A binder for this site on arsenate reductase from Gammaproteobacteria must settle against a surface crowded with positive charge. Lysines and arginines surround a short loop containing a proline and a cysteine. Their flexible side chains offer charged tips for salt bridges and hydrocarbon stems for nonpolar contact, but they also sit comfortably in water.

Target: MCLINIYHNPKCSKSRKTLEILRKKKKKPKVIHYLIETPKDFELIRIANMLNKKVSEIVRVKDISIERERLLLSMDNYSISRWLSDNPKYIERPIVINHKKNKAVICRPPEKVLEVL

Starting minibinder: QHFSKEDLELLREAFIKEFAEDNEEDKKILEAIFEEAIEKGYGAEELSELLDKYDYDIEPDDLLEALAKIKQ

The two are predicted to dock like this:
């Protein structure tokens, strides 16, 4: 089993730069294309916990309306995770998980990946 | 506030190479996007918004960084 996962969007410049950094560090991450191989609600909750965040904090707020954001803030953690699993384009990316160190990070900017290596 | 035509042509070449080298459909889409951007004199915000419409997550800071790297 690969020790490092990257939740990747190949059309996202920051996601591509993060993967490039991992490869320059000679890491062999498992690349998860989350728009196609979408995490389930319980997986999103686990990912958020590893990030030390609520699920609401891994939603791409810049891509949603103010009304939607207000609605999301009124929802419980599970309801948001279900919505995000059904609407994976709103998952913030890239997320890198180092299972050996039990650490995760949202790599914005991409250089934050170094924090979990 | 707005990219020059020359800057937009540099960005077009770089992003077609990065995102569309092996995909003729992506190449056609990106060429059309940059043709509009050149015609209308887009800056980073407008170009980023148009790219996002076609599911390319290239934010204004990514465009500015790319241009700076090309020009150094």
């Amino acid at each position: 089993m690969c020790l490092i996962n990257i939740y990747h969007n190949p059309k996202c410049s920051k996601s591509r730069k993060t993967l490039e950094i991992l490869r320059k560090k000679k890491k062999k991450p498992k690349v998860i294309h989350y728009l196609i191989e979408t995490p389930k609600d319980f997986e999103l909750i686990r990912i958020a916990n590893m990030l030390n965040k609520k699920v609401s904090e891994i939603v791409r707020v810049k891509d949603i309306s103010i009304e939607r954001e207000r609605l999301l803030l009124s929802m419980d953690n599970y309801s948001i995770s279900r919505w995000l699993s059904d609407n994976p384009k709103y998952i913030e990316r890239p997320i890198v998980i180092n299972h050996k160190k039990n650490k995760a990070v949202i790599c914005r900017p991409p250089e934050k990946v170094l924090e979990v290596l | 506030q707005h990219f020059s035509k020359e800057d937009l042509e540099l960005l077009r070449e770089a992003f077609i190479k990065e995102f569309a080298e092996d995909n003729e459909e992506d190449k056609k889409i990106l060429e059309a996007i940059f043709e509009e951007a050149i015609e209308k004199g887009y800056g980073a915000e407008e170009l980023s918004e148009l790219l996002d419409k076609y599911d390319y997550d290239i934010e204004p800071d990514d465009l500015l960084e790319a241009l700076a790297k090309i020009k150094q």

Every structure here is computed, and every binding outcome is inferred from those structures rather than measured.

At the start, the binder's loop residue Asp57 forms backbone hydrogen bonds with target Lys11 and Ser13 and salt bridges with Arg60 and Arg93. Binder Glu18, Glu59, Asp61, Asp62 and Glu65 meet further basic residues, while its Phe19 and Tyr56 lie against target Lys11.

## Variant 1: position 56

Changing tyrosine 56 to phenylalanine is predicted to be helpful. This loop ring still rests against target Lys11, and binder Asp26 gains a salt bridge to that lysine. The hydroxyl seems unnecessary for this contact. This variant becomes the running best.

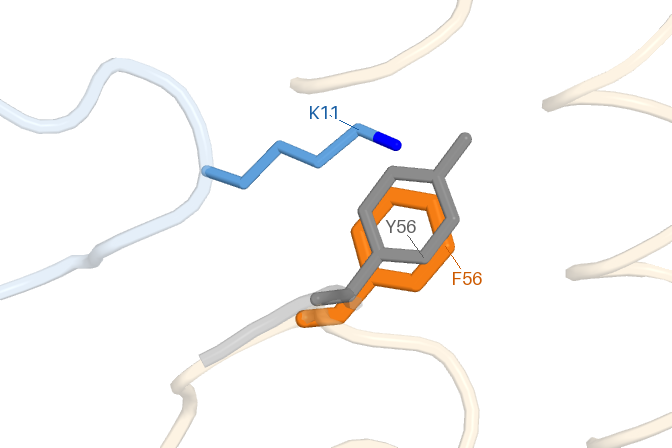
Tyrosine 56 to phenylalanine beside target Lys11, with the old side chain gray, the new one orange and target residues blue. Here and below, any dashes link polar atoms that lie close in one sampled model; a bond that most other predictions lack is treated as absent in the text.

## Variant 2: positions 18 and 59

Glutamate 18 to lysine, with glutamate 59 to aspartate, is predicted to be very harmful. No reliable complex emerges. Glu18, in the first helix, paired with target Arg16, which lysine could repel. The shorter aspartate may struggle to reach the target partners of Glu59: Lys14, Lys62 and Arg108.

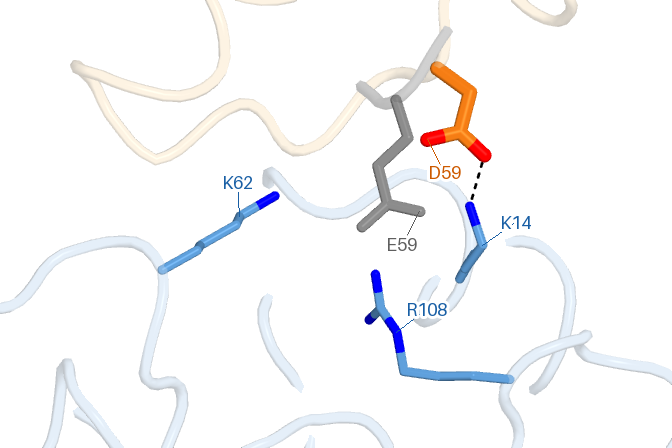
Glutamate 59 to aspartate near target Lys14, Lys62 and Arg108.

## Variant 3: positions 18 and 55

Together, glutamate 18 to tryptophan and aspartate 55 to tyrosine are predicted to be strongly harmful. The binder's placement becomes uncertain. Tryptophan cannot keep the salt bridge to target Arg16, while loop residue Asp55 only grazed target Lys11. Either bulky ring could be responsible.

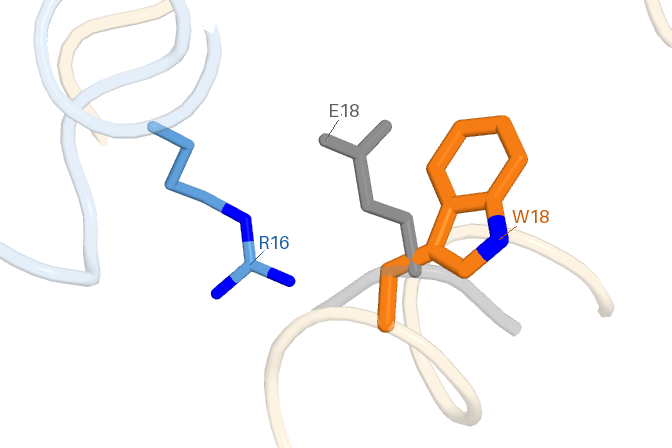
Glutamate 18 to tryptophan near target Arg16.

## Variant 4: position 57

Aspartate 57 to glutamate is predicted to do great harm. In the running best, Asp57 lies against target Cys12 and bridges Arg60, Arg93 and Arg108. Glutamate keeps the charge yet gives no dependable model, suggesting that an extra methylene misplaces the carboxylate.

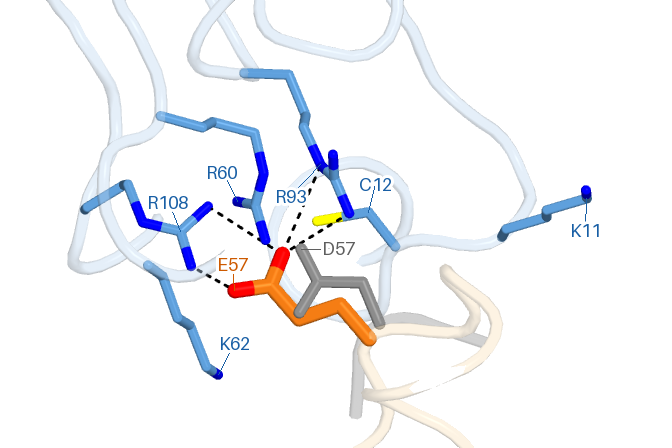
Aspartate 57 to glutamate among target Cys12, Arg60, Arg93 and Arg108.

## Variant 5: positions 56 and 59

The pairing of phenylalanine 56 to tryptophan and glutamate 59 to glycine is predicted to be very harmful. The docking is unresolved. Glycine cannot form the salt bridges to target Lys14, Lys62 and Arg108 and may loosen the loop, while tryptophan may crowd target Lys11.

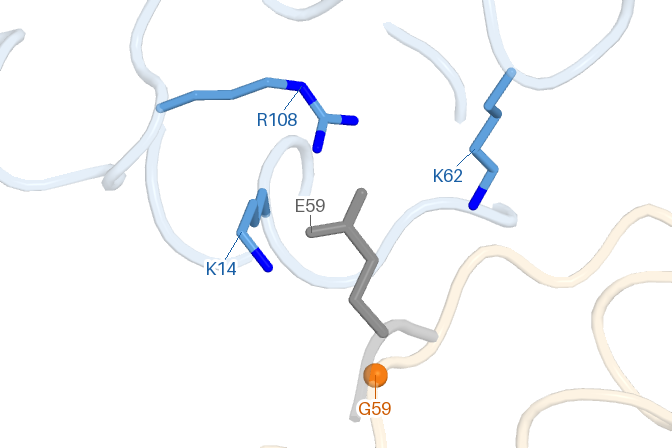
Glutamate 59 to glycine near target Lys14, Lys62 and Arg108.

## Variant 6: positions 19 and 52

With phenylalanine 19 to glutamine and aspartate 52 to tyrosine, the predicted effect is severely harmful. No arrangement is convincing. Glutamine removes a first-helix ring that lay against target Lys11 and Arg16. Tyrosine removes a third-helix charge that, in the running best, pairs with target Arg60 but sits near target Asp63.

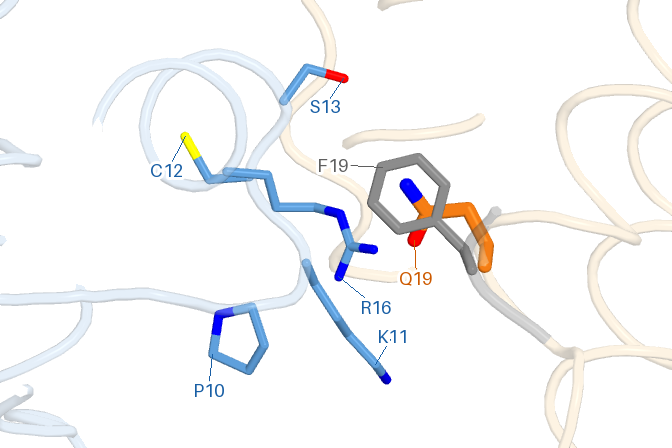
Phenylalanine 19 to glutamine, overlaid on the earlier pose, near target Lys11 and Arg16.

## Variant 7: positions 52 and 56

Aspartate 52 to asparagine plus phenylalanine 56 to aspartate is predicted to be highly harmful. The binder finds no clear placement. Although aspartate could attract target Lys11, it cannot cover the lysine's stem as a ring does. Neutralizing position 52 also gives up the bridge to target Arg60, so the cause is ambiguous.

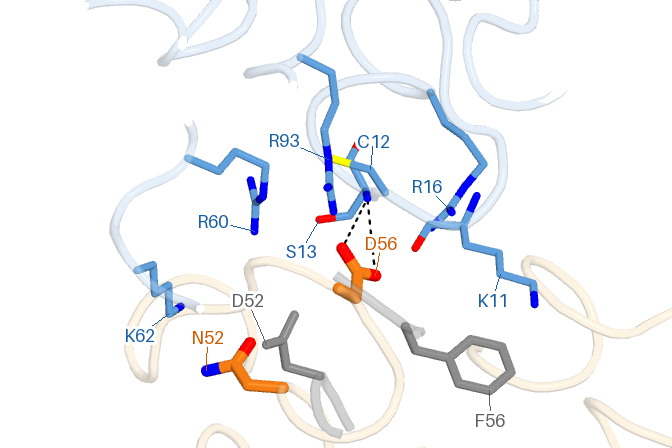
Phenylalanine 56 to aspartate and aspartate 52 to asparagine near target Lys11 and Arg60.

## Variant 8: position 58

For isoleucine 58 to histidine, the prediction is very harmful. The modelled complex becomes unreliable, which Ile58's slight contact with target Ser13 does not explain. Perhaps isoleucine supports the binder's loop between Asp57 and Glu59.

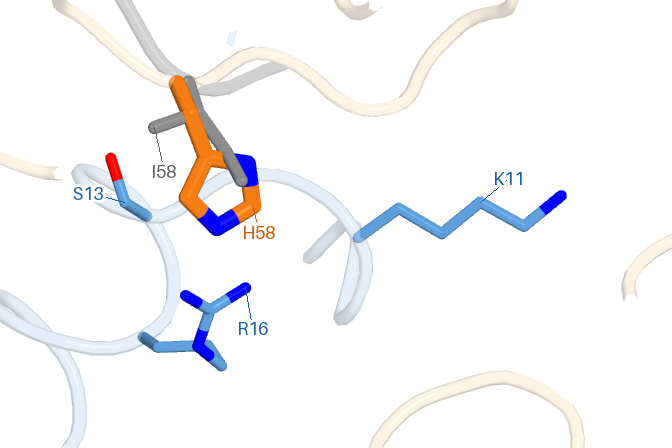
Isoleucine 58 to histidine near target Lys11, Ser13 and Arg16.

## Variant 9: position 57

Substituting aspartate 57 to phenylalanine is predicted to be severely harmful. No trustworthy structure results. A large neutral ring replaces the carboxylate among target Arg60, Arg93 and Arg108, probably suiting neither the space nor the charge.

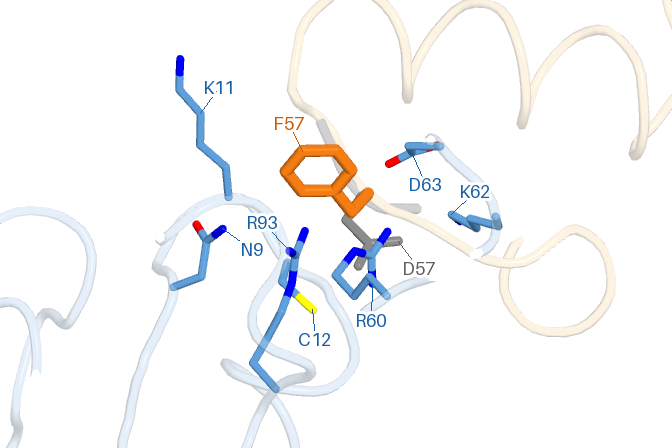
Aspartate 57 to phenylalanine, overlaid on the earlier pose, near target Cys12, Arg60 and Arg93.

## Variant 10: position 26

Aspartate 26 to leucine, in the second helix, is predicted to be very harmful. The binding geometry is left in doubt. Leucine forfeits the salt bridge to target Lys11 and apparently supplies too little in exchange.

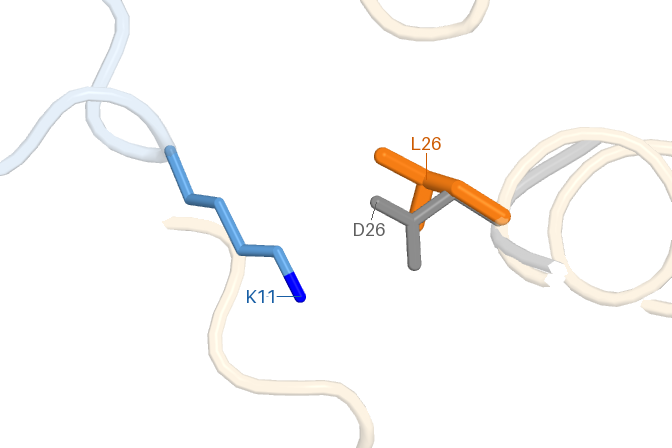
Aspartate 26 to leucine, overlaid on the earlier pose, beside target Lys11.

## Variant 11: positions 26 and 52

Aspartate 26 to tryptophan, with aspartate 52 to serine, is predicted to be very helpful. Trp26 trades the salt bridge for contact with target Pro10 and Lys11, plausibly covering surface that leucine could not. Ser52 makes no lasting contact, shedding both the attraction to target Arg60 and the repulsion from Asp63.

Binder Phe19 now also touches target Cys12 and Ser13, while binder Glu18 loses its salt bridge to Arg16. Neither substitution is tried alone, and both carry forward as the running best.

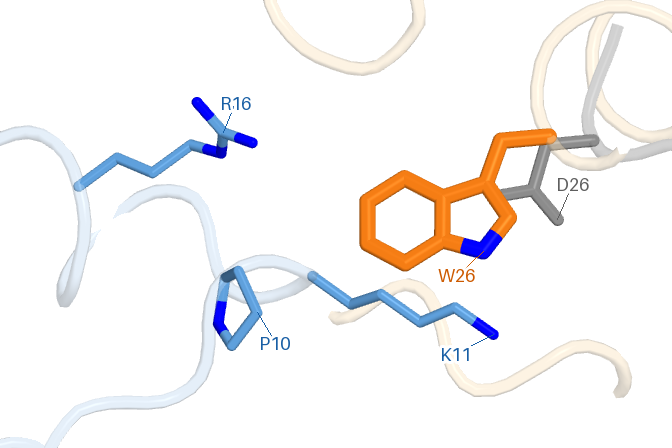
Aspartate 26 to tryptophan beside target Pro10, Lys11 and Arg16.

## Variant 12: positions 18 and 57

Combining glutamate 18 to glutamine with aspartate 57 to asparagine is predicted to be strongly harmful. Both amides keep roughly the old shape, yet the complex is poorly defined. Lost charge at 57 is the likelier cause, since Asp57 bridges the target's arginine cluster while Glu18 already lacks its salt bridge.

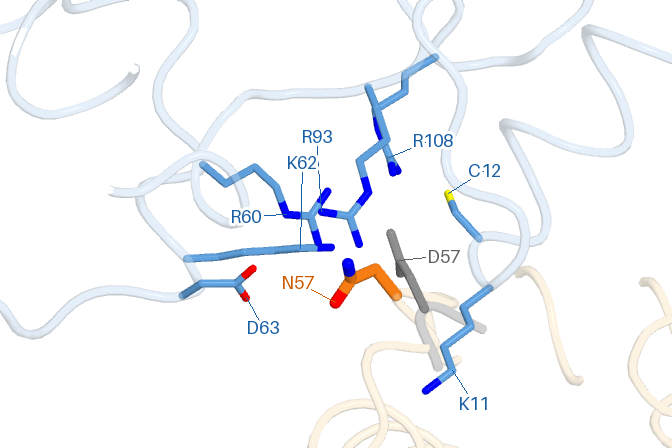
Aspartate 57 to asparagine, overlaid on the earlier pose, near target Arg60, Arg93 and Arg108.

## Variant 13: positions 19 and 56

Phenylalanine 19 to tyrosine and phenylalanine 56 to tryptophan are jointly predicted to be very harmful. Both rings still meet target Lys11, but Tyr19 misses Cys12 and Ser13, and binder Trp26 loses target Pro10. Binder Glu18 regains its bridge to target Arg16 and binder Asp62 hydrogen bonds to Ser13, evidently without compensating. The larger rings may disturb a close fit.

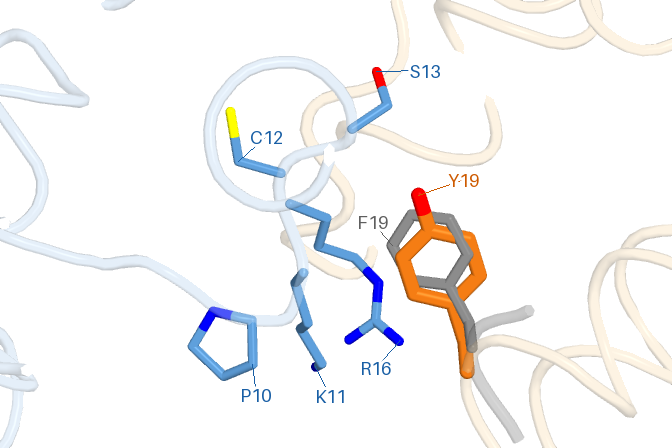
Phenylalanine 19 to tyrosine near target Lys11, Cys12, Ser13 and Arg16.

## Variant 14: positions 19, 56 and 65

Phenylalanine 19 to alanine, phenylalanine 56 to leucine and glutamate 65 to lysine are together predicted to be highly harmful. No credible docking remains. The substitutions shrink the nonpolar cover around target Lys11 and reverse a fourth-helix charge paired with target Lys17. Any could contribute.

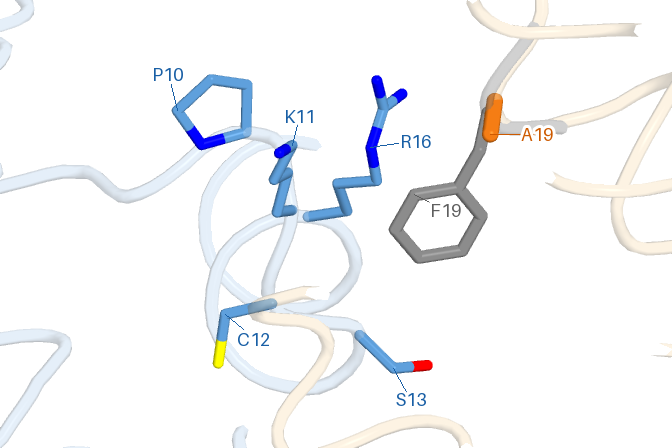
Phenylalanine 19 to alanine, overlaid on the earlier pose, near target Lys11, Cys12, Ser13 and Arg16.

## Variant 15: position 18

On its own, glutamate 18 to valine is predicted to be very harmful. The binder's position becomes unclear. Glu18 lay against target Arg16 with a hydrogen bond involving backbone. Valine has no polar side-chain group and is less suited to a helix, either of which may matter.

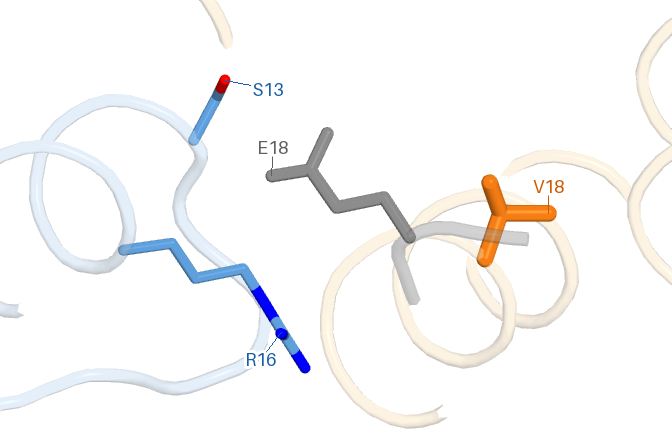
Glutamate 18 to valine, overlaid on the earlier pose, near target Ser13 and Arg16.

## Variant 16: positions 19 and 56

Phenylalanine 19 to histidine, alongside phenylalanine 56 to tyrosine, is predicted to be severely harmful. The interface cannot be modelled reliably. Both rings around target Lys11 become more polar. Tyrosine was workable in the starting design, which casts more suspicion on histidine without isolating it.

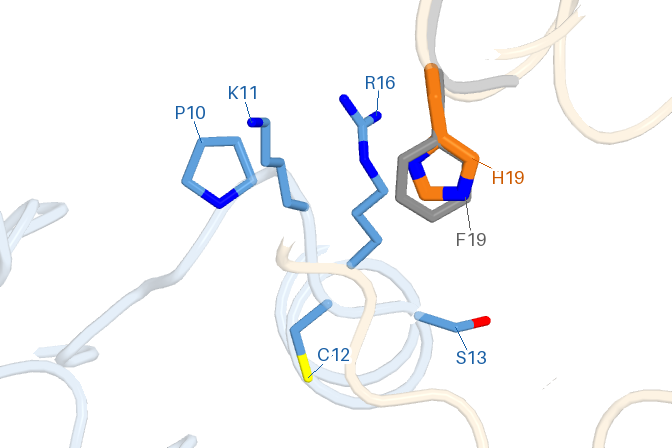
Phenylalanine 19 to histidine, overlaid on the earlier pose, near target Lys11, Cys12, Ser13 and Arg16.

## Variant 17: position 71

Lysine 71 to arginine is predicted to be harmless, with essentially no change. Neither side chain, late in the fourth helix, makes sustained contact with the target. The running best keeps lysine.

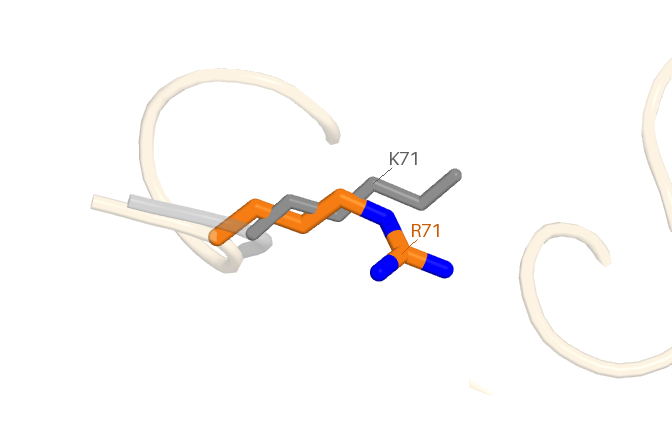
Lysine 71 to arginine, with no target residue close enough to draw.

## Variant 18: positions 13, 18 and 33

Glutamate 13 to lysine, glutamate 18 to aspartate and isoleucine 33 to valine are collectively predicted to be helpful. Asp18 keeps the hydrogen bond to target Arg16 and restores the salt bridge, perhaps because the shorter acid fits better. Binder Lys13 and Val33, like their predecessors, make no persistent target contact but could act indirectly, so the credit stays with the set. Binder Glu65 also comes near the like-charged target Glu111. All three substitutions are kept.

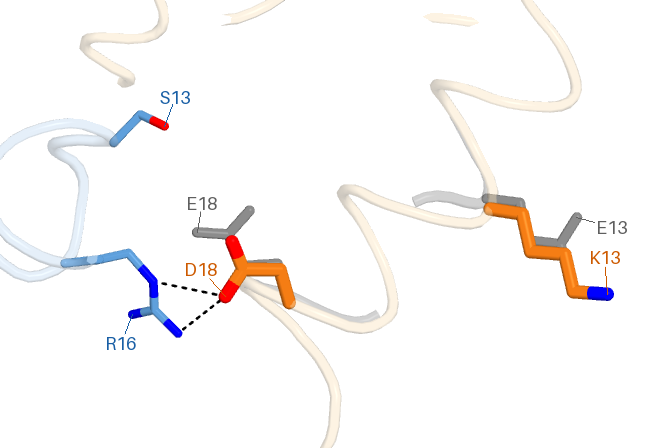
Glutamate 18 to aspartate and glutamate 13 to lysine, with target Ser13 and Arg16.

## What this target wants

Variant 18 is the best overall, with a confidently modelled interface and far better predicted binding than the start.

Final minibinder: QHFSKEDLELLRKAFIKDFAEDNEEWKKILEAVFEEAIEKGYGAEELSELLSKYDFDIEPDDLLEALAKIKQ

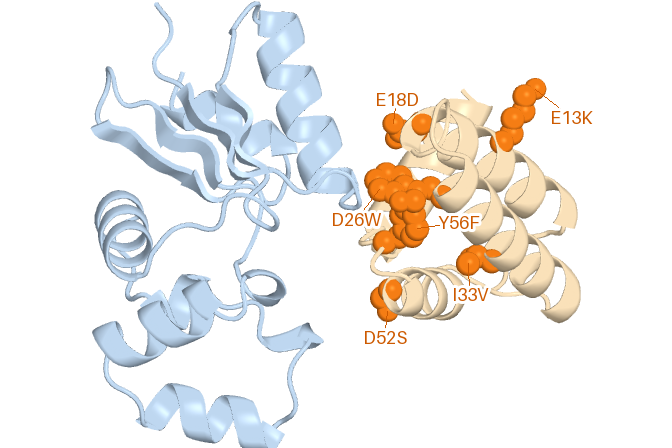
The final complex, with the target pale blue, the binder pale orange and side chains that differ from the start as orange spheres.

The predictions favor an acidic binder with a closely fitted aromatic patch. Binder Asp57 appears to need both its charge and its short length to meet target Arg60, Arg93 and Arg108. Position 18 does best with an acid facing target Arg16. Binder Glu59, Asp61, Asp62 and Glu65 supply further salt bridges, though none is tested alone.

Around target Lys11, the favored binder residues are Phe19, Phe56 and Trp26, the last accompanied by Ser52, while binder Tyr54 adds a hydrogen bond involving backbone. Ile58 is worth keeping despite its slight contact. The predictions argue against lengthening or neutralizing Asp57, placing leucine at 26 or valine at 18, and combinations that reverse interface acids or replace the phenylalanines with larger, smaller or more polar side chains.